The target was a UspA domain-containing protein from Micrococcaceae. Its site comprised a strand near the end of the chain and the helical surface beside it.

Target sequence: MKDTTNPPRIVVGVDGSESSINALREAASLAKDLNGTVDAIAVWAAPTKRASYEAVGIGHFAEGAQQTIDQALQDAFANERPAHVHARVEQGSAAPILAEASRGARYLVVGRRGHGGLMGLVLGSVSAQSINQAHCPVIVVK

Starting minibinder, 65 residues: MSIISIFLTSPLTAREIRDRYKENGEDAARYFGELFKKRGWDLAEASIYKKNDKLVVEIVFRRPN

The two are predicted to dock like this:
Amino acid sequence: MKDTTNPPRIVVGVDGSESSINALREAASLAKDLNGTVDAIAVWAAPTKRASYEAVGIGHFAEGAQQTIDQALQDAFANERPAHVHARVEQGSAAPILAEASRGARYLVVGRRGHGGLMGLVLGSVSAQSINQAHCPVIVVK
Amino acid sequence: MSIISIFLTSPLTAREIRDRYKENGEDAARYFGELFKKRGWDLAEASIYKKNDKLVVEIVFRRPN
């Protein structure tokens, strides 16, 4: 292993879907085998309409994203989150955020699909955009 | 049946990725095949195709549920 000077970092996108939870599990397992870490990222976007901000406050949407990633960690690992898995929320569009996070990462891991779609080879929009924009190999987990 | 697909994009960056994974020389499918085989994944397909003016190397692994 030539990359022991910087522990490998694996980024995983989490939106709470079953495939993103599977992606989280695989990212954690792979990072453990590589003696690395996982950055699990849930992405949220503020509404563009001012009335939505004023009605609930922009912090409400960040809390929603935090609840999403907390629930995904619970679903993936129950009450035993691995010490090498770190979670955060980011504001913006999912694919550009994940692509920027992939700079310097060993892998970017995403679920094959978020919601909807057909069986087989159909990729969700975040997965397809991540393959196009990432700065490291992309692992898509079904 | 569980599926993992690995995507390497842009042939201009594929050399850099191969160099990072020097344990398997220049063959990305061989490198990832060995990496995932010990995790119980079997290599199913490897293909190269063009999408959005980029070459994409797609490597597919399967594992029984």

The binder's first strand paired with the target, its Ile3, Ser5 and Phe7 forming backbone hydrogen bonds with target Lys142, Val140 and Val138, respectively. Its helix lay against target Glu26, Ser29, Leu30, Asp33 and Tyr107. All structures and binding outcomes described here were computed, with no experimental measurements behind them. Each step mutated the baseline, meaning the best design up to that point.

When I4N was modeled, the complex was greatly destabilized. Binder Ile4 had rested against target Glu26 and Val141, and with asparagine there no reliable binding arrangement emerged. A polar amide was probably a poor substitute for hydrocarbon at this packing position.

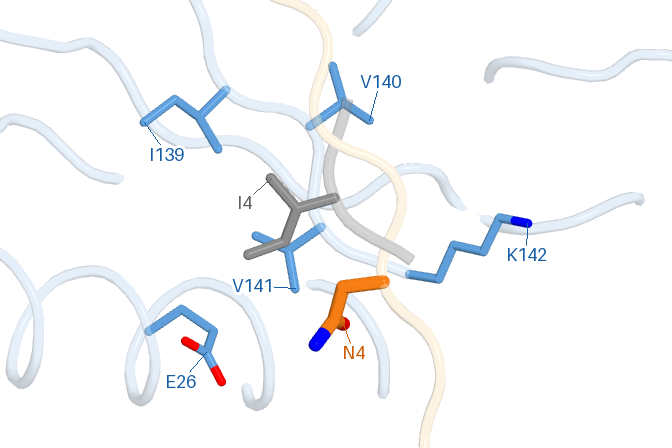
The I4N mutation near target Glu26 and Ile139 to Lys142, with the old side chain gray, the new one orange and target residues blue. The close-ups each come from a single predicted structure, whose polar contacts are dashed; the description keeps to bonds found in a majority of the models.

The second step evaluated I6W/F32M/K54G, and the result was a far looser predicted binder than the baseline. Binder Ile6 had contacted target Ile139, Phe32 had met target Tyr107, and Lys54 had hydrogen-bonded to the backbone of target Asn132. The mutant could not be placed with confidence, and no single mutation could be blamed.

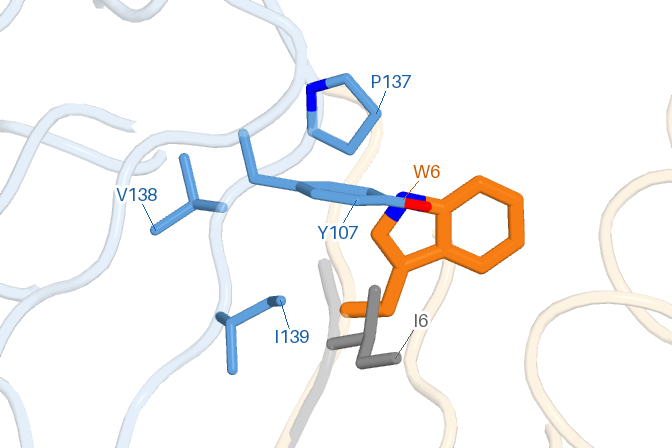
The I6W mutation beside target Tyr107, Pro137, Val138 and Ile139.

After I4L/S5P/R63K, the binder was predicted to hold the target much more loosely than the baseline did. Its position became uncertain. Proline lacks the amide hydrogen used in strand pairing, so disruption of the backbone bond between binder Ser5 and target Val140 was a plausible cause, although S5P was not tested alone.

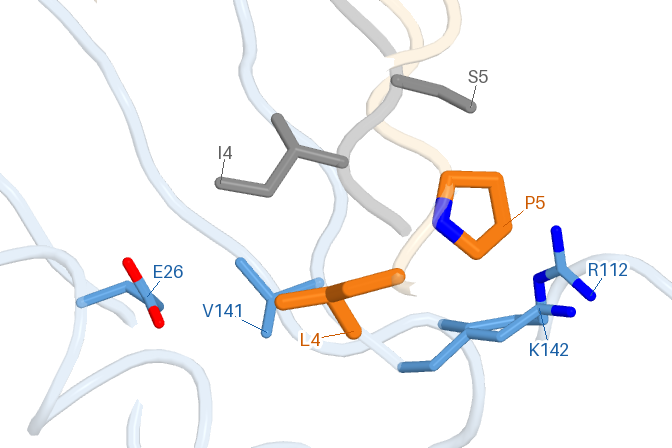
The I4L/S5P mutations, with the old binder laid onto the new pose, near target Glu26, Arg112, Val141 and Lys142.

Judged against the baseline, I6V conferred improved predicted binding, and it was carried forward. Binder Ile6 had packed against target Ile139, whereas the shorter valine only grazed target Val138 and Ile139. Reduced contact did not itself explain the gain, but a smaller side chain that still favors strands may have let the backbones settle together more easily.

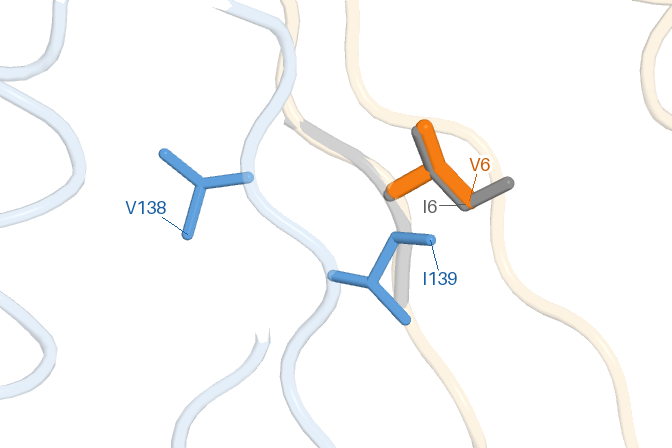
The I6V mutation beside target Val138 and Ile139.

Modeling V6Y/L12V left the complex strongly destabilized, without a dependable pose. Binder Leu12 lay in a loop with no lasting target contact, while Val6 sat close to the target strand. Crowding by the tyrosine ring was therefore the likelier explanation, though an unproven one.

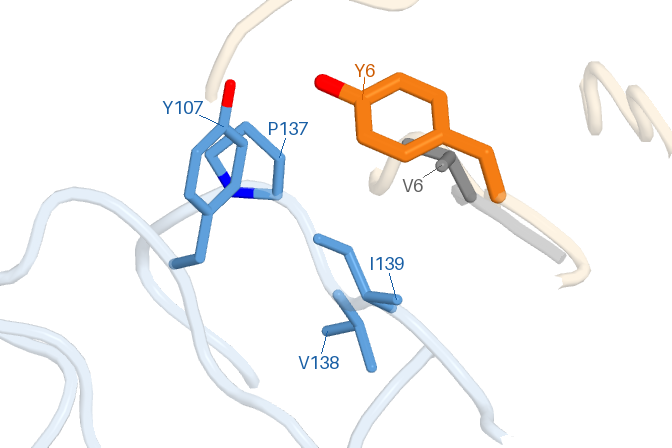
The V6Y mutation near target Tyr107, Pro137, Val138 and Ile139.

Next evaluated was V6M/L35S/K54D, which gave a much weaker predicted binder. Binder Met6 reached target Tyr107 and Ile139, but Ser35 only brushed target Leu30, where leucine had packed. Binder Asp54 also lost the hydrogen bonds that lysine had made with target Asn132. These losses may have outweighed the new packing, or methionine may itself have been too large.

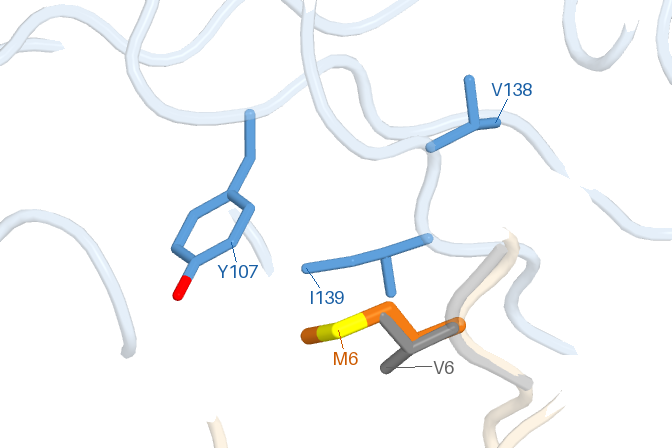
The V6M mutation with target Tyr107, Val138 and Ile139.

After V6E/L8F/Y31M, the binder's computed hold on the target was far looser than the baseline's. No trustworthy complex was obtained. Binder Glu6 would have brought a charge near the nonpolar target Ile139, and Phe8 enlarged a side chain that had fitted against target Pro137. Neither effect could be separated from replacing binder Tyr31, which had skimmed target Arg106 and Tyr107.

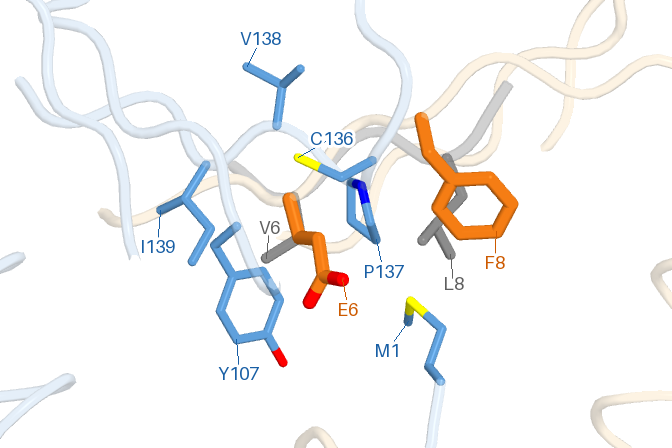
The V6E/L8F mutations near target Tyr107 and Cys136 to Ile139.

Relative to the baseline, R39D conferred diminished predicted binding. From the binder helix, Arg39 had formed salt bridges with target Glu26 and Asp33 and lain across target Ser29 and Leu30. Aspartate kept a hydrogen bond to target Ser29 but put a negative charge beside target Asp33. New packing by binder Phe32, Leu35 and Phe36 apparently did not compensate.

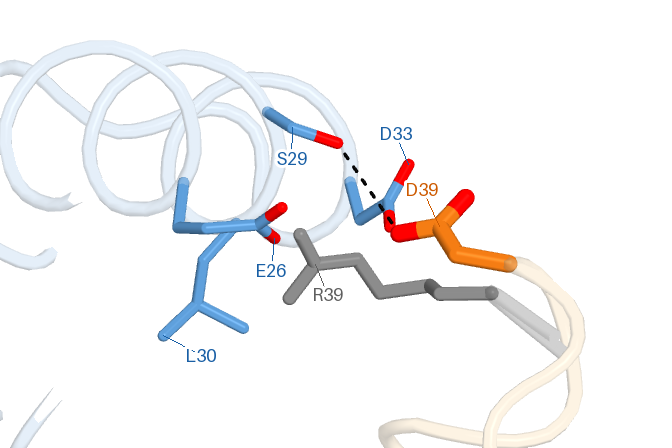
The R39D mutation facing target Glu26, Ser29, Leu30 and Asp33.

When S5V/V6I/F7Y was modeled, the complex was destabilized. Strand pairing survived, and binder Tyr7 covered target Ile131 and Val140 as phenylalanine had. Binder Tyr31 gained a hydrogen bond to target Arg106, while binder Ile4 lost its packing with target Glu26. Reversal of the favorable I6V mutation probably contributed.

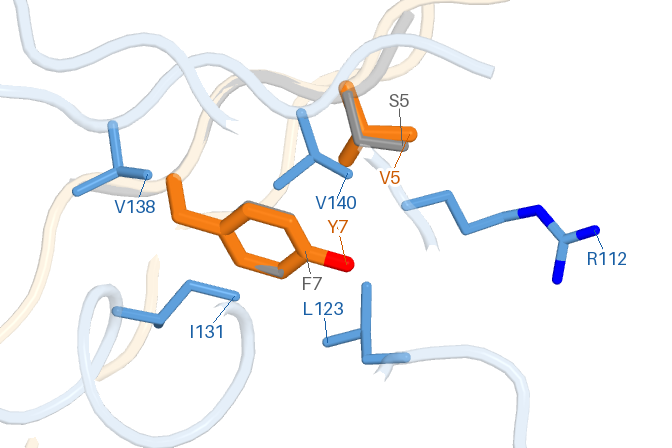
The S5V/F7Y mutations among target Arg112, Leu123, Ile131, Val138 and Val140.

The tenth step tested S5V/F7H/R39Y, yielding a far looser predicted binder with no well-defined placement. Histidine made binder position 7 more polar where it had met target Ile131 and Val140, and tyrosine at binder position 39 removed the charge that had paired with target Glu26 and Asp33. Either could have mattered, as could S5V.

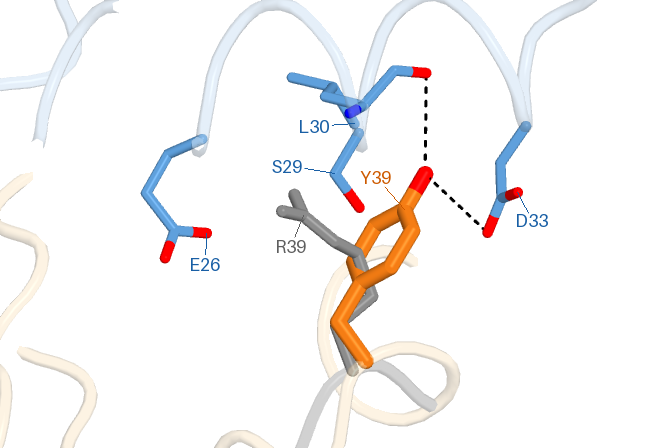
The R39Y mutation near target Glu26, Ser29, Leu30 and Asp33.

After I17L/E23D/F32Y, the binder was expected to hold on about as tightly as the baseline, which was retained. Binder helix positions 17 and 23 made no persistent target contact before or after. Binder Tyr32 preserved the aromatic packing against target Tyr107, and a new hydrogen bond from binder Ser5 to target Arg112 brought no evident net benefit.

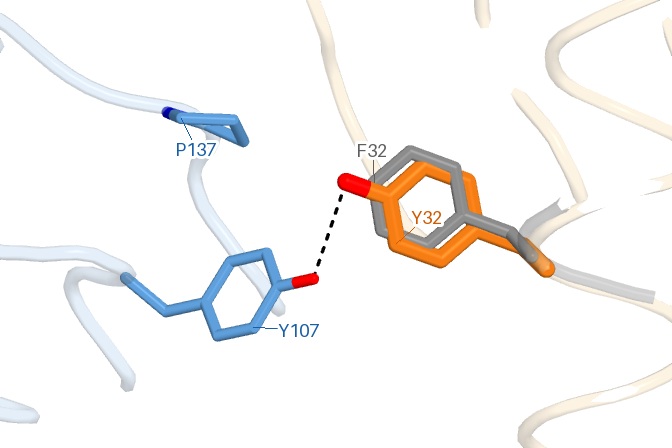
The F32Y mutation beside target Tyr107 and Pro137.

Compared with the baseline, I4L/A14S conferred better predicted binding, and both mutations were kept. Binder Leu4 packed against target Ile139 and Val141, whereas isoleucine had met target Glu26 and Val141. This more hydrophobic pairing may have offset the loss of the hydrogen bond from binder Thr9 to the backbone of target Ile131. Binder Ser14, in a loop, made no steady contact, but an indirect contribution could not be excluded.

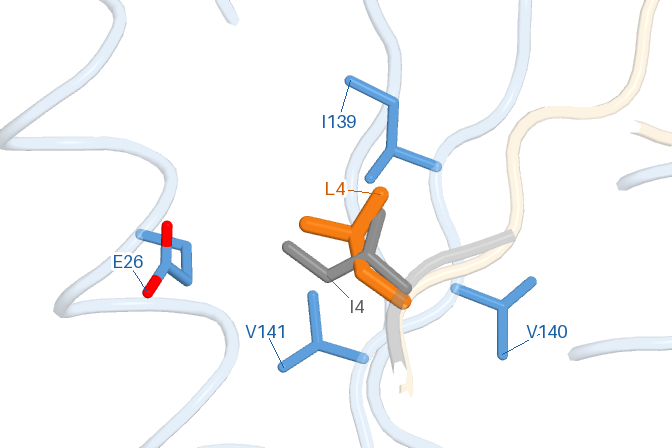
The I4L mutation with target Glu26, Ile139, Val140 and Val141.

With W41H modeled, the complex was severely destabilized. Binder Trp41 had reached from a loop to lie against target Glu26, which the smaller histidine scarcely touched. Binder Ile3 also lost its packing with target Lys142, and binder Arg63 its salt bridge to target Glu26. The broad indole ring thus seemed to support this whole end of the interface.

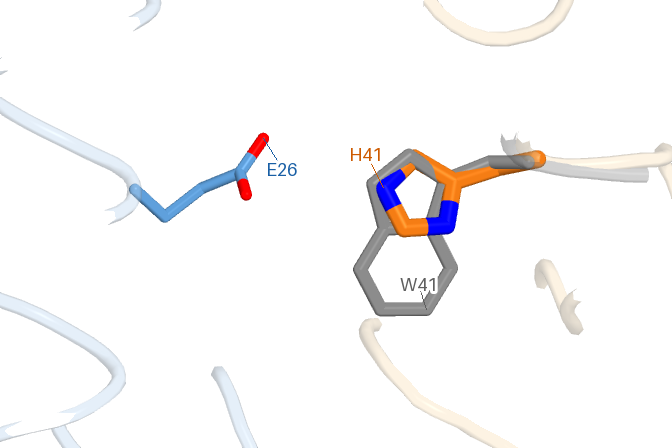
The W41H mutation beside target Glu26.

Evaluation of L12I/Y21F/R39L gave a binder predicted to be about as tight as the baseline, and it was not adopted. Binder positions 12 and 21 remained without regular target contacts. Binder Leu39 gave up arginine's salt bridges and hydrogen bonds but packed against target Leu30 and Asp33, suggesting that nonpolar contact could stand in for charge pairing here.

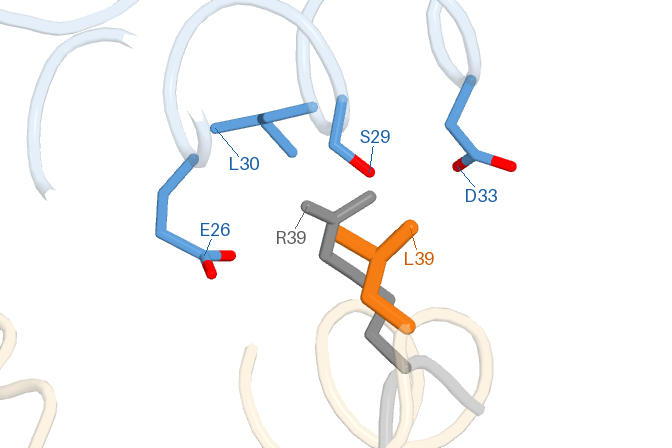
The R39L mutation facing target Glu26, Ser29, Leu30 and Asp33.

After Y21F alone, the modeled binder held the target about as firmly as the baseline, which again stayed in place. Neither ring at this binder helix position engaged the target consistently, so removing the hydroxyl presumably cost the interface little.

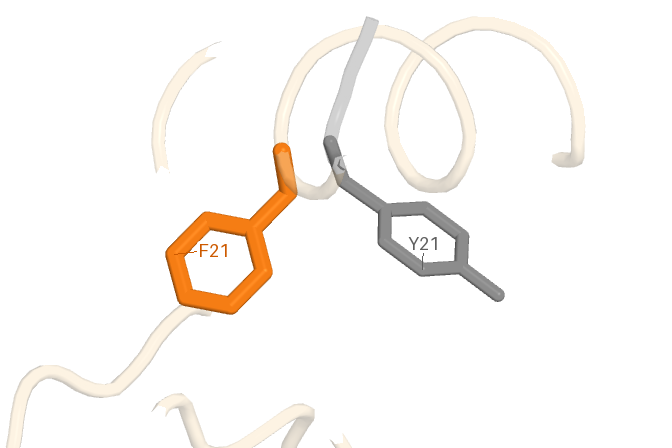
The Y21F mutation, with no target residue near enough to be drawn.

Judged against the baseline, F32Y/F36Y conferred essentially no change in predicted binding and was not kept. Binder Tyr32 added a hydrogen bond to target Tyr107. Binder Tyr36 bonded to and packed against target Glu26, where phenylalanine had only grazed target Leu30 and Ile139. Losses may have canceled these gains, since binder Leu35 no longer packed with target Leu30, nor binder Trp41 with target Glu26, and binder Arg39 lost its bond to the backbone of target Ser29.

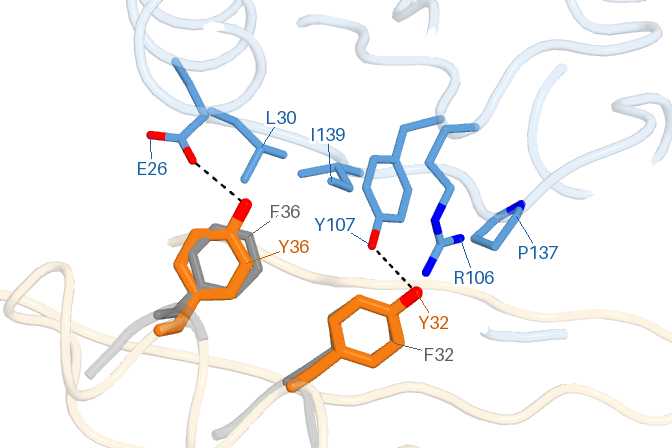
The F32Y/F36Y mutations among target Glu26, Leu30, Tyr107 and Ile139.

When S10A/N24Y/R39L was modeled, the complex was stabilized, and this design became the baseline. Binder Leu39 again traded arginine's polar contacts for packing against target Leu30 and Asp33, but this time binder Lys38 formed a salt bridge with that aspartate. Binder Ala10 and Tyr24 had no sustained target contact. Because R39L had earlier appeared in a neutral combination, the gain could not be assigned to it alone.

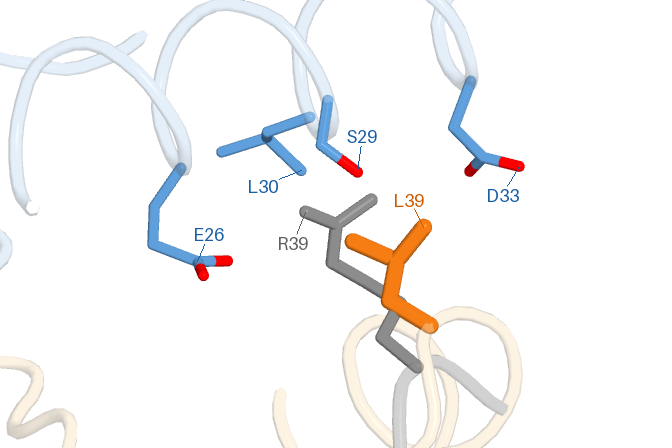
The R39L mutation alongside target Glu26, Ser29, Leu30 and Asp33.

The next step evaluated L4I/V6I/Y24N, and the resulting binder was predicted to be looser than the baseline. These reversions changed little locally, with binder Ile4 still against target Ile139 and Val141. Binder Leu35 and Leu39, however, lost their packing with target Leu30, and binder Lys38 lost its salt bridge. Binder Phe36 and Lys54 gained packing with target Tyr107 and Asn132, respectively, so the binder may have shifted to a less favorable seat.

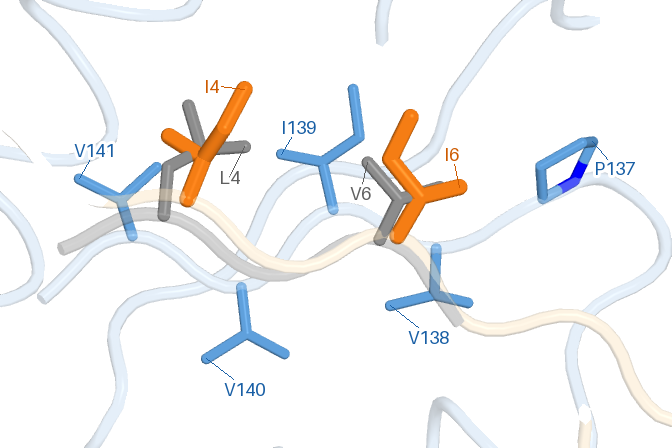
The L4I/V6I mutations along target Pro137 to Val141.

After T9R/Y31I/L39D, the binder was predicted to grip the target far more loosely than the baseline did. Binder Arg9 exchanged threonine's packing against target Ile131 for a hydrogen bond to target Asn132, whose backbone lost its bond with binder Lys54. Binder Ile31 lacked even tyrosine's light contacts. Binder Asp39 again sat near target Asp33, and the salt bridge from binder Lys38 disappeared, making charge repulsion a likely contributor.

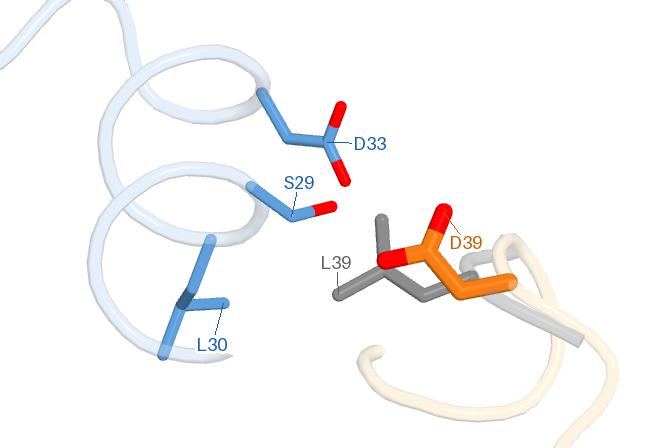
The L39D mutation near target Ser29, Leu30 and Asp33.

The best design overall carried I4L/I6V/S10A/A14S/N24Y/R39L. It was predicted to bind far better than the starting design, with a confidently modeled interface.

Final sequence: MSILSVFLTAPLTSREIRDRYKEYGEDAARYFGELFKKLGWDLAEASIYKKNDKLVVEIVFRRPN

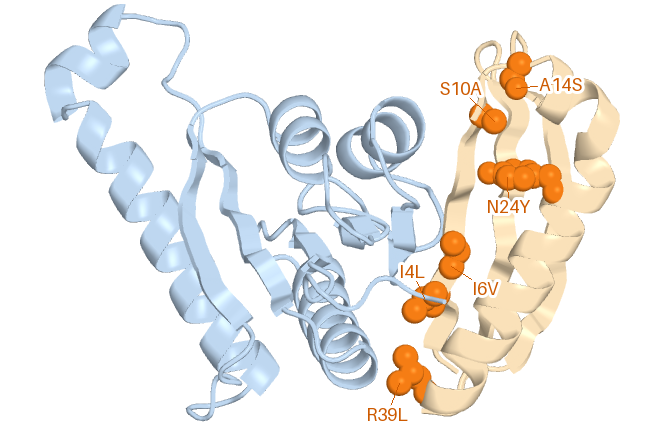
The whole final complex, with the target pale blue, the binder pale orange and side chains that differ from the start shown as orange spheres.

Taken together, the predictions favored a binder strand whose backbone at positions 3, 5 and 7 paired with target Lys142, Val140 and Val138. On that strand they favored an aliphatic residue such as Leu4 against target Ile139 and Val141, and a compact Val6. Binder Phe7 covered target Ile131 and Val140, with binder Leu8 against target Pro137. Asparagine at binder position 4 was strongly disfavored. Designs with proline at position 5, or bulky or acidic residues at position 6, also fared poorly, although each carried other mutations.

Beyond the strand, the predictions favored nonpolar binder residues at positions 35, 36 and 39 around target Leu30, an aromatic ring at binder position 32 against target Tyr107, and tryptophan over histidine at binder position 41 beside target Glu26. In the best design, binder Lys38 and Arg63 supplied positive partners for target Asp33 and Glu26, and binder Lys54 bonded to the backbone of target Asn132. Binder position 39 accommodated arginine or leucine, whereas aspartate there, next to the target's own Asp33, was a choice the predictions consistently disfavored.